# Side-chain replacements in a nanobody against an RsbV-like protein

The site on this RsbV-like protein from Actinomycetes mixes charged and nonpolar chemistry. Its helices carry arginines beside leucine and isoleucine, and an adjoining loop adds proline and aspartate. A binder has to cover the hydrophobic groups while leaving the nearby charges with polar partners or access to water.

Target sequence: MAVSSTSTLVDRTDESPATFATRWLPPSTAVISAKGEIDAVNAAEFAQYALRHTAEAERVAVDLTDVEFFGTAGFSALTAVDQHCSATNTEWVLVPSKAVNRLLRICDPDSALHTCYSVAAALSTLNGKTPLLQLVTKSR

Starting nanobody (VHH): EVQLVESGGGLVQPGRSLTLSCAASGFTVGDWIMGWYRQAPGKQRELVAAIDDDEIVYADSVKGRFTISRDNAKNSIYLQMNSLRPEDTALYYCAAGPPGSRRWYWGQGTQVTVSS

All structures and outcomes here are computed predictions, with no binding measurements behind them. Numbering is sequential along each chain and follows no antibody scheme.

In the starting model, binder Asp52 and Glu55 form salt bridges with target Arg102, and binder Arg45 pairs with target Asp110. The binder's Tyr37, Leu47 and Trp106 together cover target Ile106 and Pro109, while its Ile33 and CDR3 loop meet target Arg105. Each step is compared with the current lead, the best design up to that point.

## 1. Asp52→Asn + Arg102→Lys + Trp104→Leu

This combination is predicted to be harmful, and the starting design remains the current lead. The variant has no reliable modelled pose. Asparagine lacks the charge that binder Asp52 offers target Arg102, and leucine lacks the indole with which binder Trp104 covers target Arg105 and Pro109. Either loss could matter, but the three replacements cannot be separated.

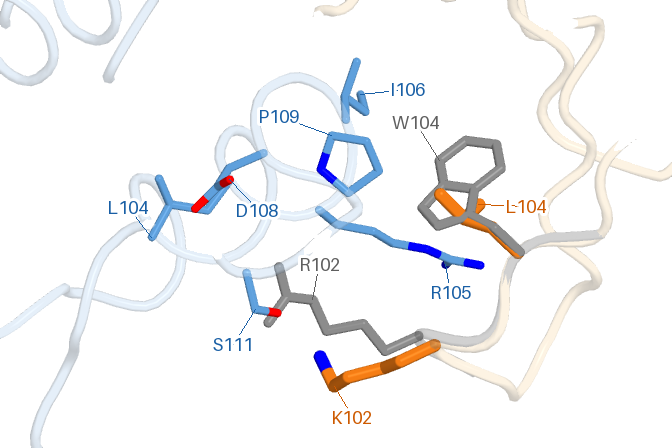
Binder Arg102→Lys and Trp104→Leu are laid onto the earlier pose, with old side chains gray, new ones orange and target residues, including Arg105, Ile106 and Pro109, blue. Dashes in these pictures mark polar contacts in a single prediction; only those that persist from model to model count as bonds in the text.

## 2. Arg102→Asp

The replacement is predicted to be helpful and is carried forward. Binder Arg102, in CDR3, only grazes target Leu104, Arg105, Asp108 and Ser111, and the aspartate grazes Arg105 alone. It makes no salt bridge, so the benefit may come from exchanging a positive charge for a negative one near that target arginine.

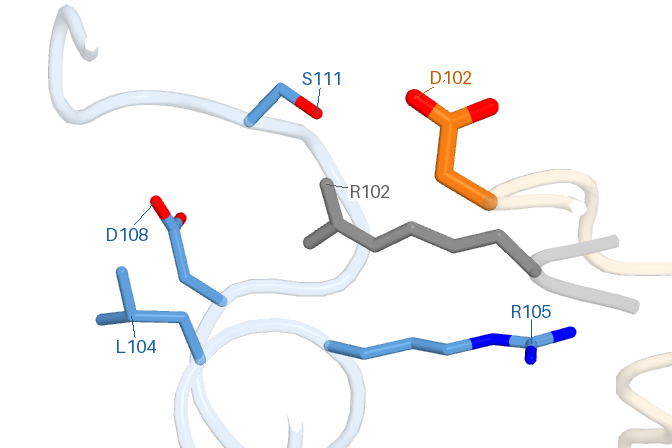
Binder Arg102→Asp is shown with target Leu104, Arg105, Asp108 and Ser111.

## 3. Ala50→Trp

Tryptophan here is predicted to be very harmful and is not kept. Binder Ala50, in CDR2, lightly touches target Ile106, whereas the variant cannot be placed with confidence. An indole probably needs more room than the interface leaves around this methyl group.

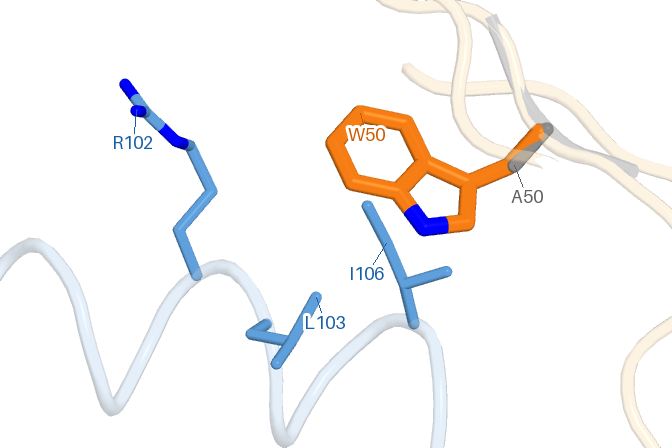
Binder Ala50→Trp is overlaid on the earlier pose beside target Arg102, Leu103 and Ile106.

## 4. Asp52→His + Ser101→Asp + Asp102→Tyr

Together these are predicted to be very harmful, so the current lead stands. In that lead, binder Ser101 hydrogen-bonds through its backbone to target Arg105, and binder Asp52 and Asp102 brush target Arg102 and Arg105, respectively. No dependable pose emerges for the variant. Removing two acids near arginines may outweigh adding one elsewhere, though no single replacement can be blamed.

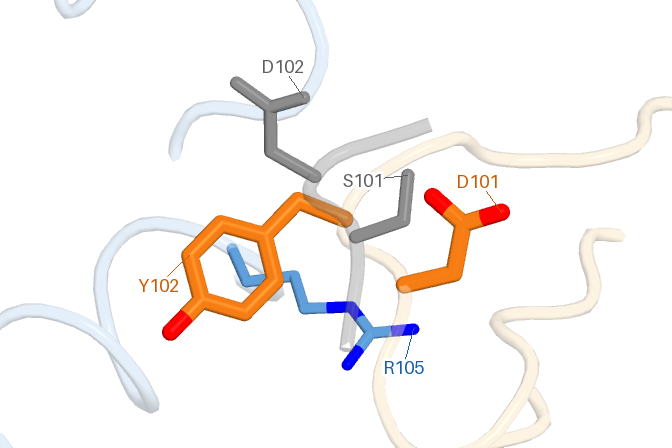
Binder Asp102→Tyr and Ser101→Asp appear with target Arg105.

## 5. Gly97→Thr

This step is predicted to be harmless, but it brings no clear gain and is not adopted. The backbone hydrogen bond from binder Gly97, in CDR3, to target Arg105 gives way to marginal contact. That arginine also loses packing from binder Ile33 and a hydrogen bond from binder Arg103, and binder Glu55 loses its salt bridge. The contacts do not explain why these losses cost so little.

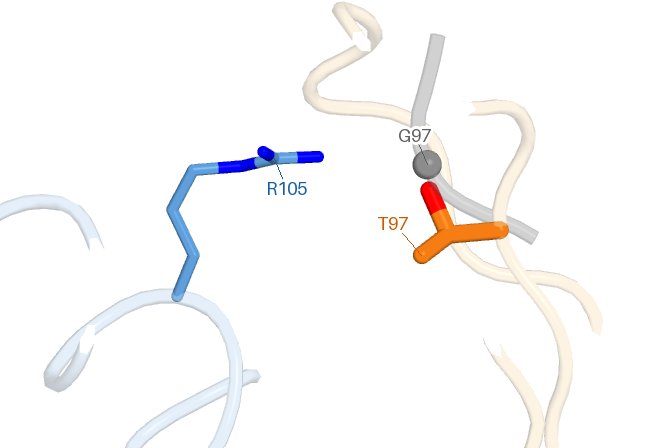
Binder Gly97→Thr is shown beside target Arg105.

## 6. Ile33→Asn

The change is predicted to be very harmful, and isoleucine stays. Binder Ile33, in CDR1, rests against target Arg105, while the asparagine variant has no trustworthy pose. Arginine has a hydrocarbon stem beneath its charged tip, and a short amide is probably a poor partner for that stem and its nonpolar surroundings.

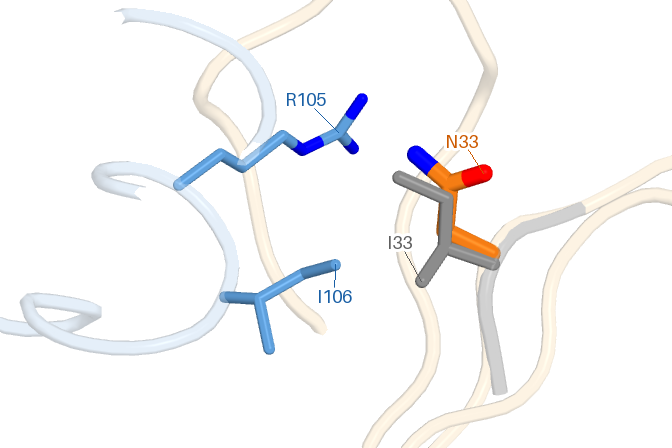
Binder Ile33→Asn is laid onto the earlier pose near target Arg105 and Ile106.

## 7. Gly97→Trp + Pro98→Trp + Trp104→Leu

This set is predicted to be severely harmful and is dropped. All three original binder residues hydrogen-bond with target Arg105, and Trp104 also lies against target Pro109. The variant yields no convincing complex. Adding two large rings and removing another plausibly reshapes CDR3, but the share of each is unresolved.

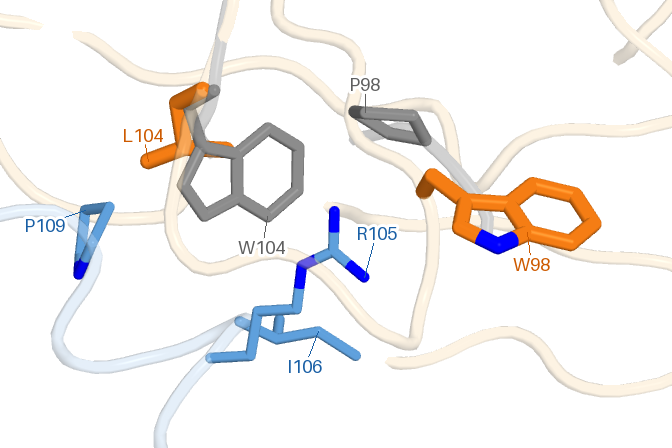
Binder Trp104→Leu and Pro98→Trp are superposed on the earlier pose with target Arg105, Ile106 and Pro109.

## 8. Ile33→Gln

Glutamine is predicted to be very harmful, leaving the current lead unchanged. Where binder Ile33 lies against target Arg105, no contacts can be confidently assigned to its replacement. Amides of two lengths fare alike, which suggests that the position needs the nonpolar character or branched shape of isoleucine.

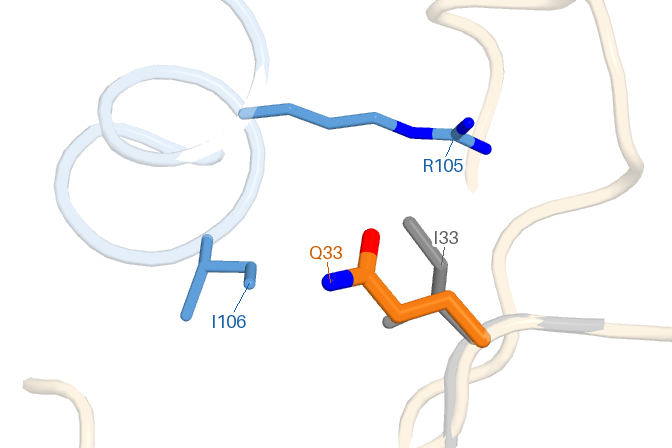
Binder Ile33→Gln is overlaid on the earlier pose with target Arg105 and Ile106.

## 9. Asp52→Glu + Tyr58→Asn + Trp104→Ser

The combined effect is predicted to be very harmful, and none of the three is kept. In the current lead, binder Asp52 and Tyr58 only skim target Arg102 and Thr72, respectively, whereas binder Trp104 engages both Arg105 and Pro109. The variant lacks a reliable pose. Loss of the indole is the likeliest cause, although this step does not isolate it.

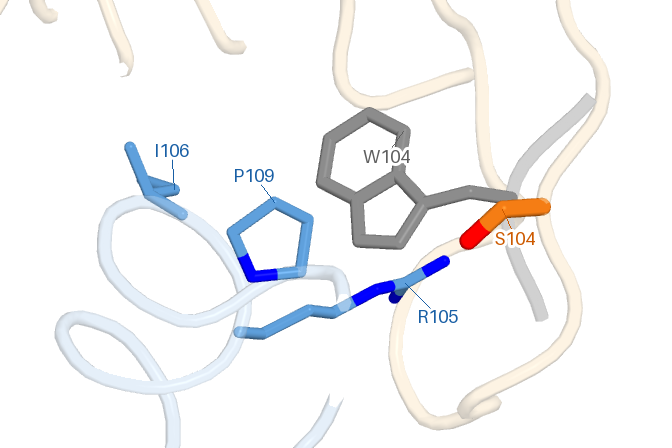
Binder Trp104→Ser is placed on the earlier pose beside target Arg105, Ile106 and Pro109.

## 10. Pro98→Trp

On its own, this replacement is predicted to be very harmful, so proline is retained. Binder Pro98 hydrogen-bonds to target Arg105 through its backbone, and the variant cannot be positioned with confidence. Tryptophan has the same carbonyl, so the penalty presumably reflects added bulk or the loss of proline's restraint on the loop.

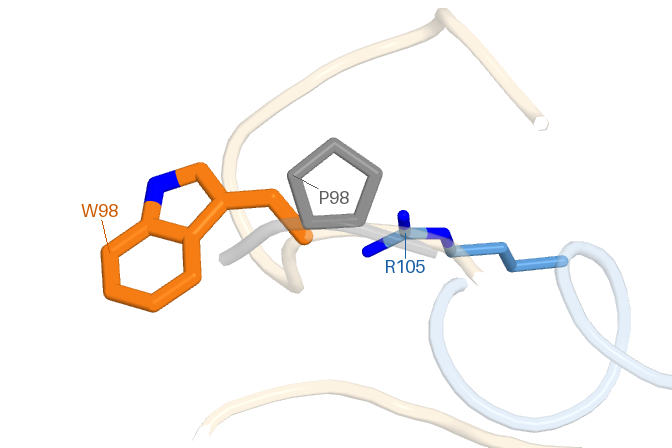
Binder Pro98→Trp is laid onto the earlier pose next to target Arg105.

## 11. Arg103→Pro

Proline is predicted to be helpful, and this variant becomes the current lead. Binder Arg103 has a backbone hydrogen bond to target Arg105, while Pro103 makes no persistent target contact. Binder Gly100 and Asp102 gain backbone hydrogen bonds to that arginine as Ser101 and Trp104 lose their hydrogen bonds with it. Proline may favor a different CDR3 shape, and removing another positive charge may also contribute.

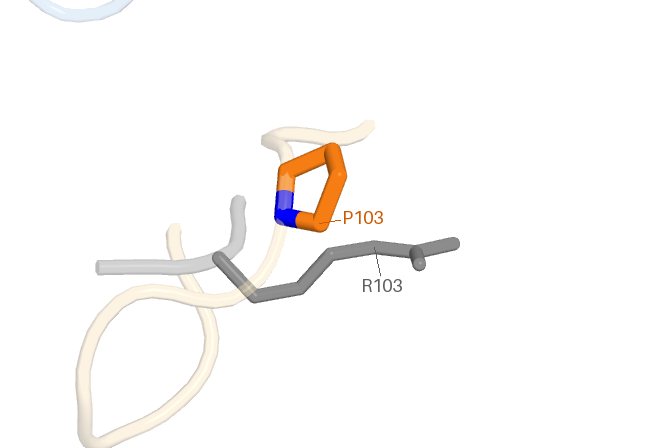
Binder Arg103→Pro is shown with no target residue close enough to draw.

## 12. Gly97→Leu

This step is predicted to be harmful, and the current lead keeps glycine. Binder Gly97 now has only slight contact with target Arg105, and leucine packs against it. Binder Leu47 gains contact with target Cys107 and binder Trp104 recovers its hydrogen bond, but binder Ile33 loses its packing on Arg105. Crowding is a possible cause, since the added contacts alone would suggest a gain.

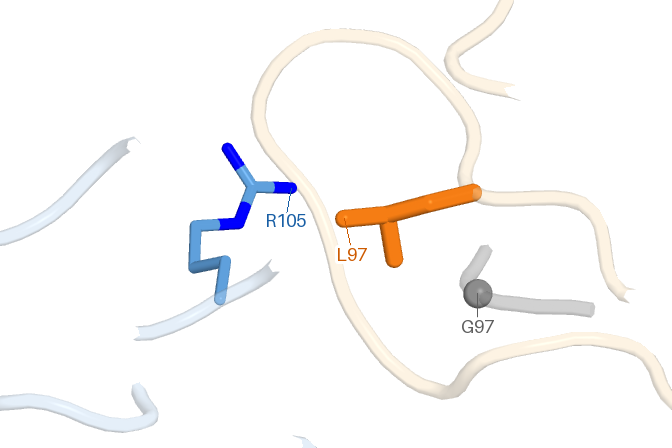
Binder Gly97→Leu appears beside target Arg105.

## 13. Asp53→Gly + Val57→Phe + Gly97→Leu

The three together are predicted to be helpful, and all enter the current lead. Binder Val57, in CDR2, scarcely reaches target Thr72 and Ile106, whereas phenylalanine packs against both and against target Leu103. Binder Leu97 again rests on target Arg105, and position 53 has no stable target contact before or after.

Elsewhere, binder Tyr37 and Leu47 gain packing on target Ile106 and Cys107, respectively, and the backbone of binder Tyr58 hydrogen-bonds to target Thr72. Target Arg105 loses packing from binder Ile33 and hydrogen bonds from Pro98 and Asp102.

Because Leu97 alone is predicted to be harmful, the benefit appears to require at least one of the other replacements. The contacts point to Phe57 covering a hydrophobic patch, but an effect of Gly53 on the loop cannot be excluded.

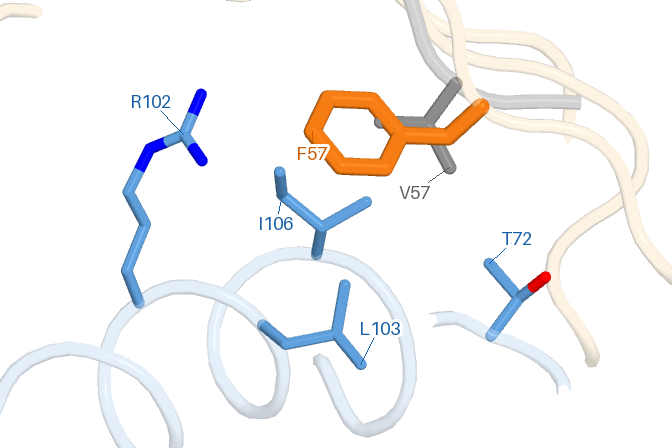
Binder Val57→Phe is shown with target Thr72, Arg102, Leu103 and Ile106.

## 14. Tyr58→Val

Valine is predicted to be harmless, with no advantage that would displace the current lead. Either binder residue makes a backbone hydrogen bond to target Thr72. A main-chain contact depends little on the side chain, which probably explains the tolerance.

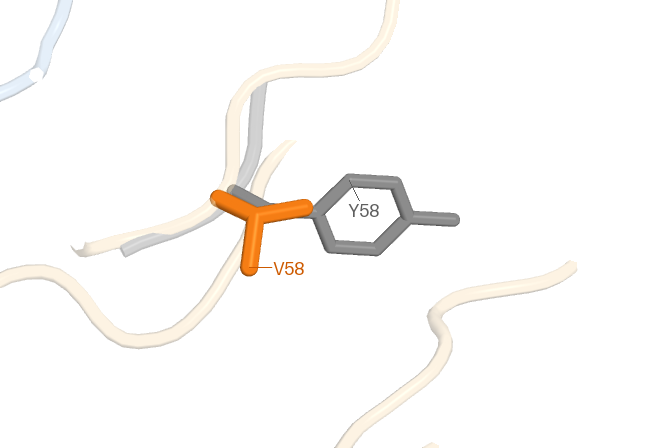
Binder Tyr58→Val is shown without target residues, none being near enough to draw.

## 15. Asp52→Glu

The exchange is predicted to be neutral, and aspartate stays. Binder Asp52 forms a salt bridge with target Arg102 in the current lead, and glutamate preserves it. The flexible arginine can apparently accommodate an acid that is one methylene longer.

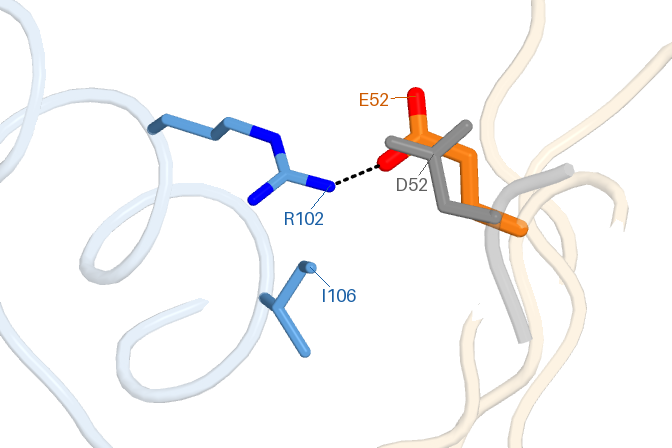
Binder Asp52→Glu appears with target Arg102 and Ile106.

## 16. Leu97→Trp

This replacement is predicted to be very harmful and is set aside. Binder Leu97 lies against target Arg105, but the tryptophan variant has no credible pose. Limited room would fit the series at this position: threonine is tolerated, leucine carries a cost on its own, and tryptophan carries a large one.

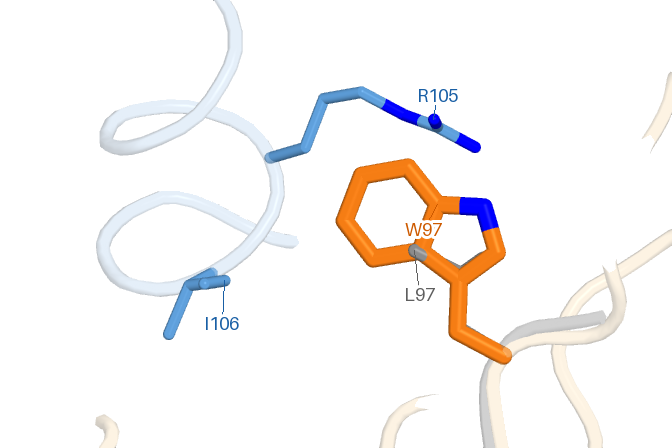
Binder Leu97→Trp is overlaid on the earlier pose near target Arg105 and Ile106.

## The final design and what the target favors

The best design comes from step 13 and carries Asp53→Gly + Val57→Phe + Gly97→Leu + Arg102→Asp + Arg103→Pro. It is predicted to be far better than the start, with moderate confidence in its modelled interface.

Final sequence: EVQLVESGGGLVQPGRSLTLSCAASGFTVGDWIMGWYRQAPGKQRELVAAIDGDEIFYADSVKGRFTISRDNAKNSIYLQMNSLRPEDTALYYCAALPPGSDPWYWGQGTQVTVSS

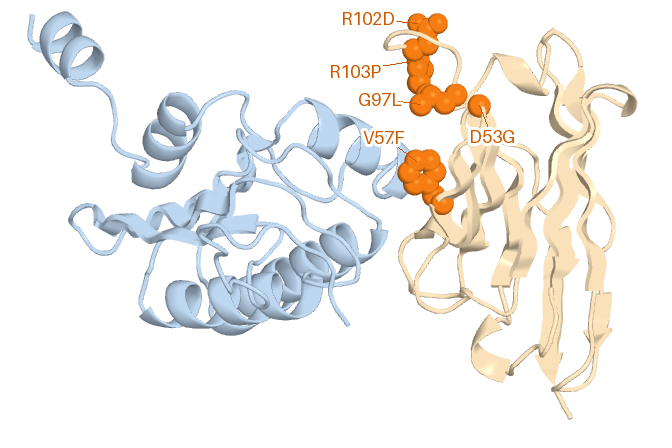
The whole final complex shows the target in pale blue and the binder in pale orange, with side chains that differ from the start as orange spheres.

The predictions favor a nonpolar center. Binder Ile33, Tyr37, Leu47 and Phe57 surround target Ile106, with Phe57 extending to Thr72 and Leu103, and the aromatic rings of binder Tyr37, Trp104 and Trp106 cover target Pro109.

Around that center they favor complementary polar groups. Binder Glu55 and either acid at position 52 pair with target Arg102, binder Arg45 pairs with target Asp110, and binder Asp60 hydrogen-bonds to target Ser76. Near target Arg105, the preferred CDR3 has aspartate at 102 and proline at 103 in place of arginines, and it makes hydrogen bonds through Gly100 and Trp104. Binder position 58 contributes through its backbone and accepts tyrosine or valine.

The predictions disfavor amides at binder position 33 and tryptophan at 50, 97 or 98, and they support Leu97 only in the company of Gly53 and Phe57. They also argue for keeping Trp104, although that evidence comes entirely from combined replacements.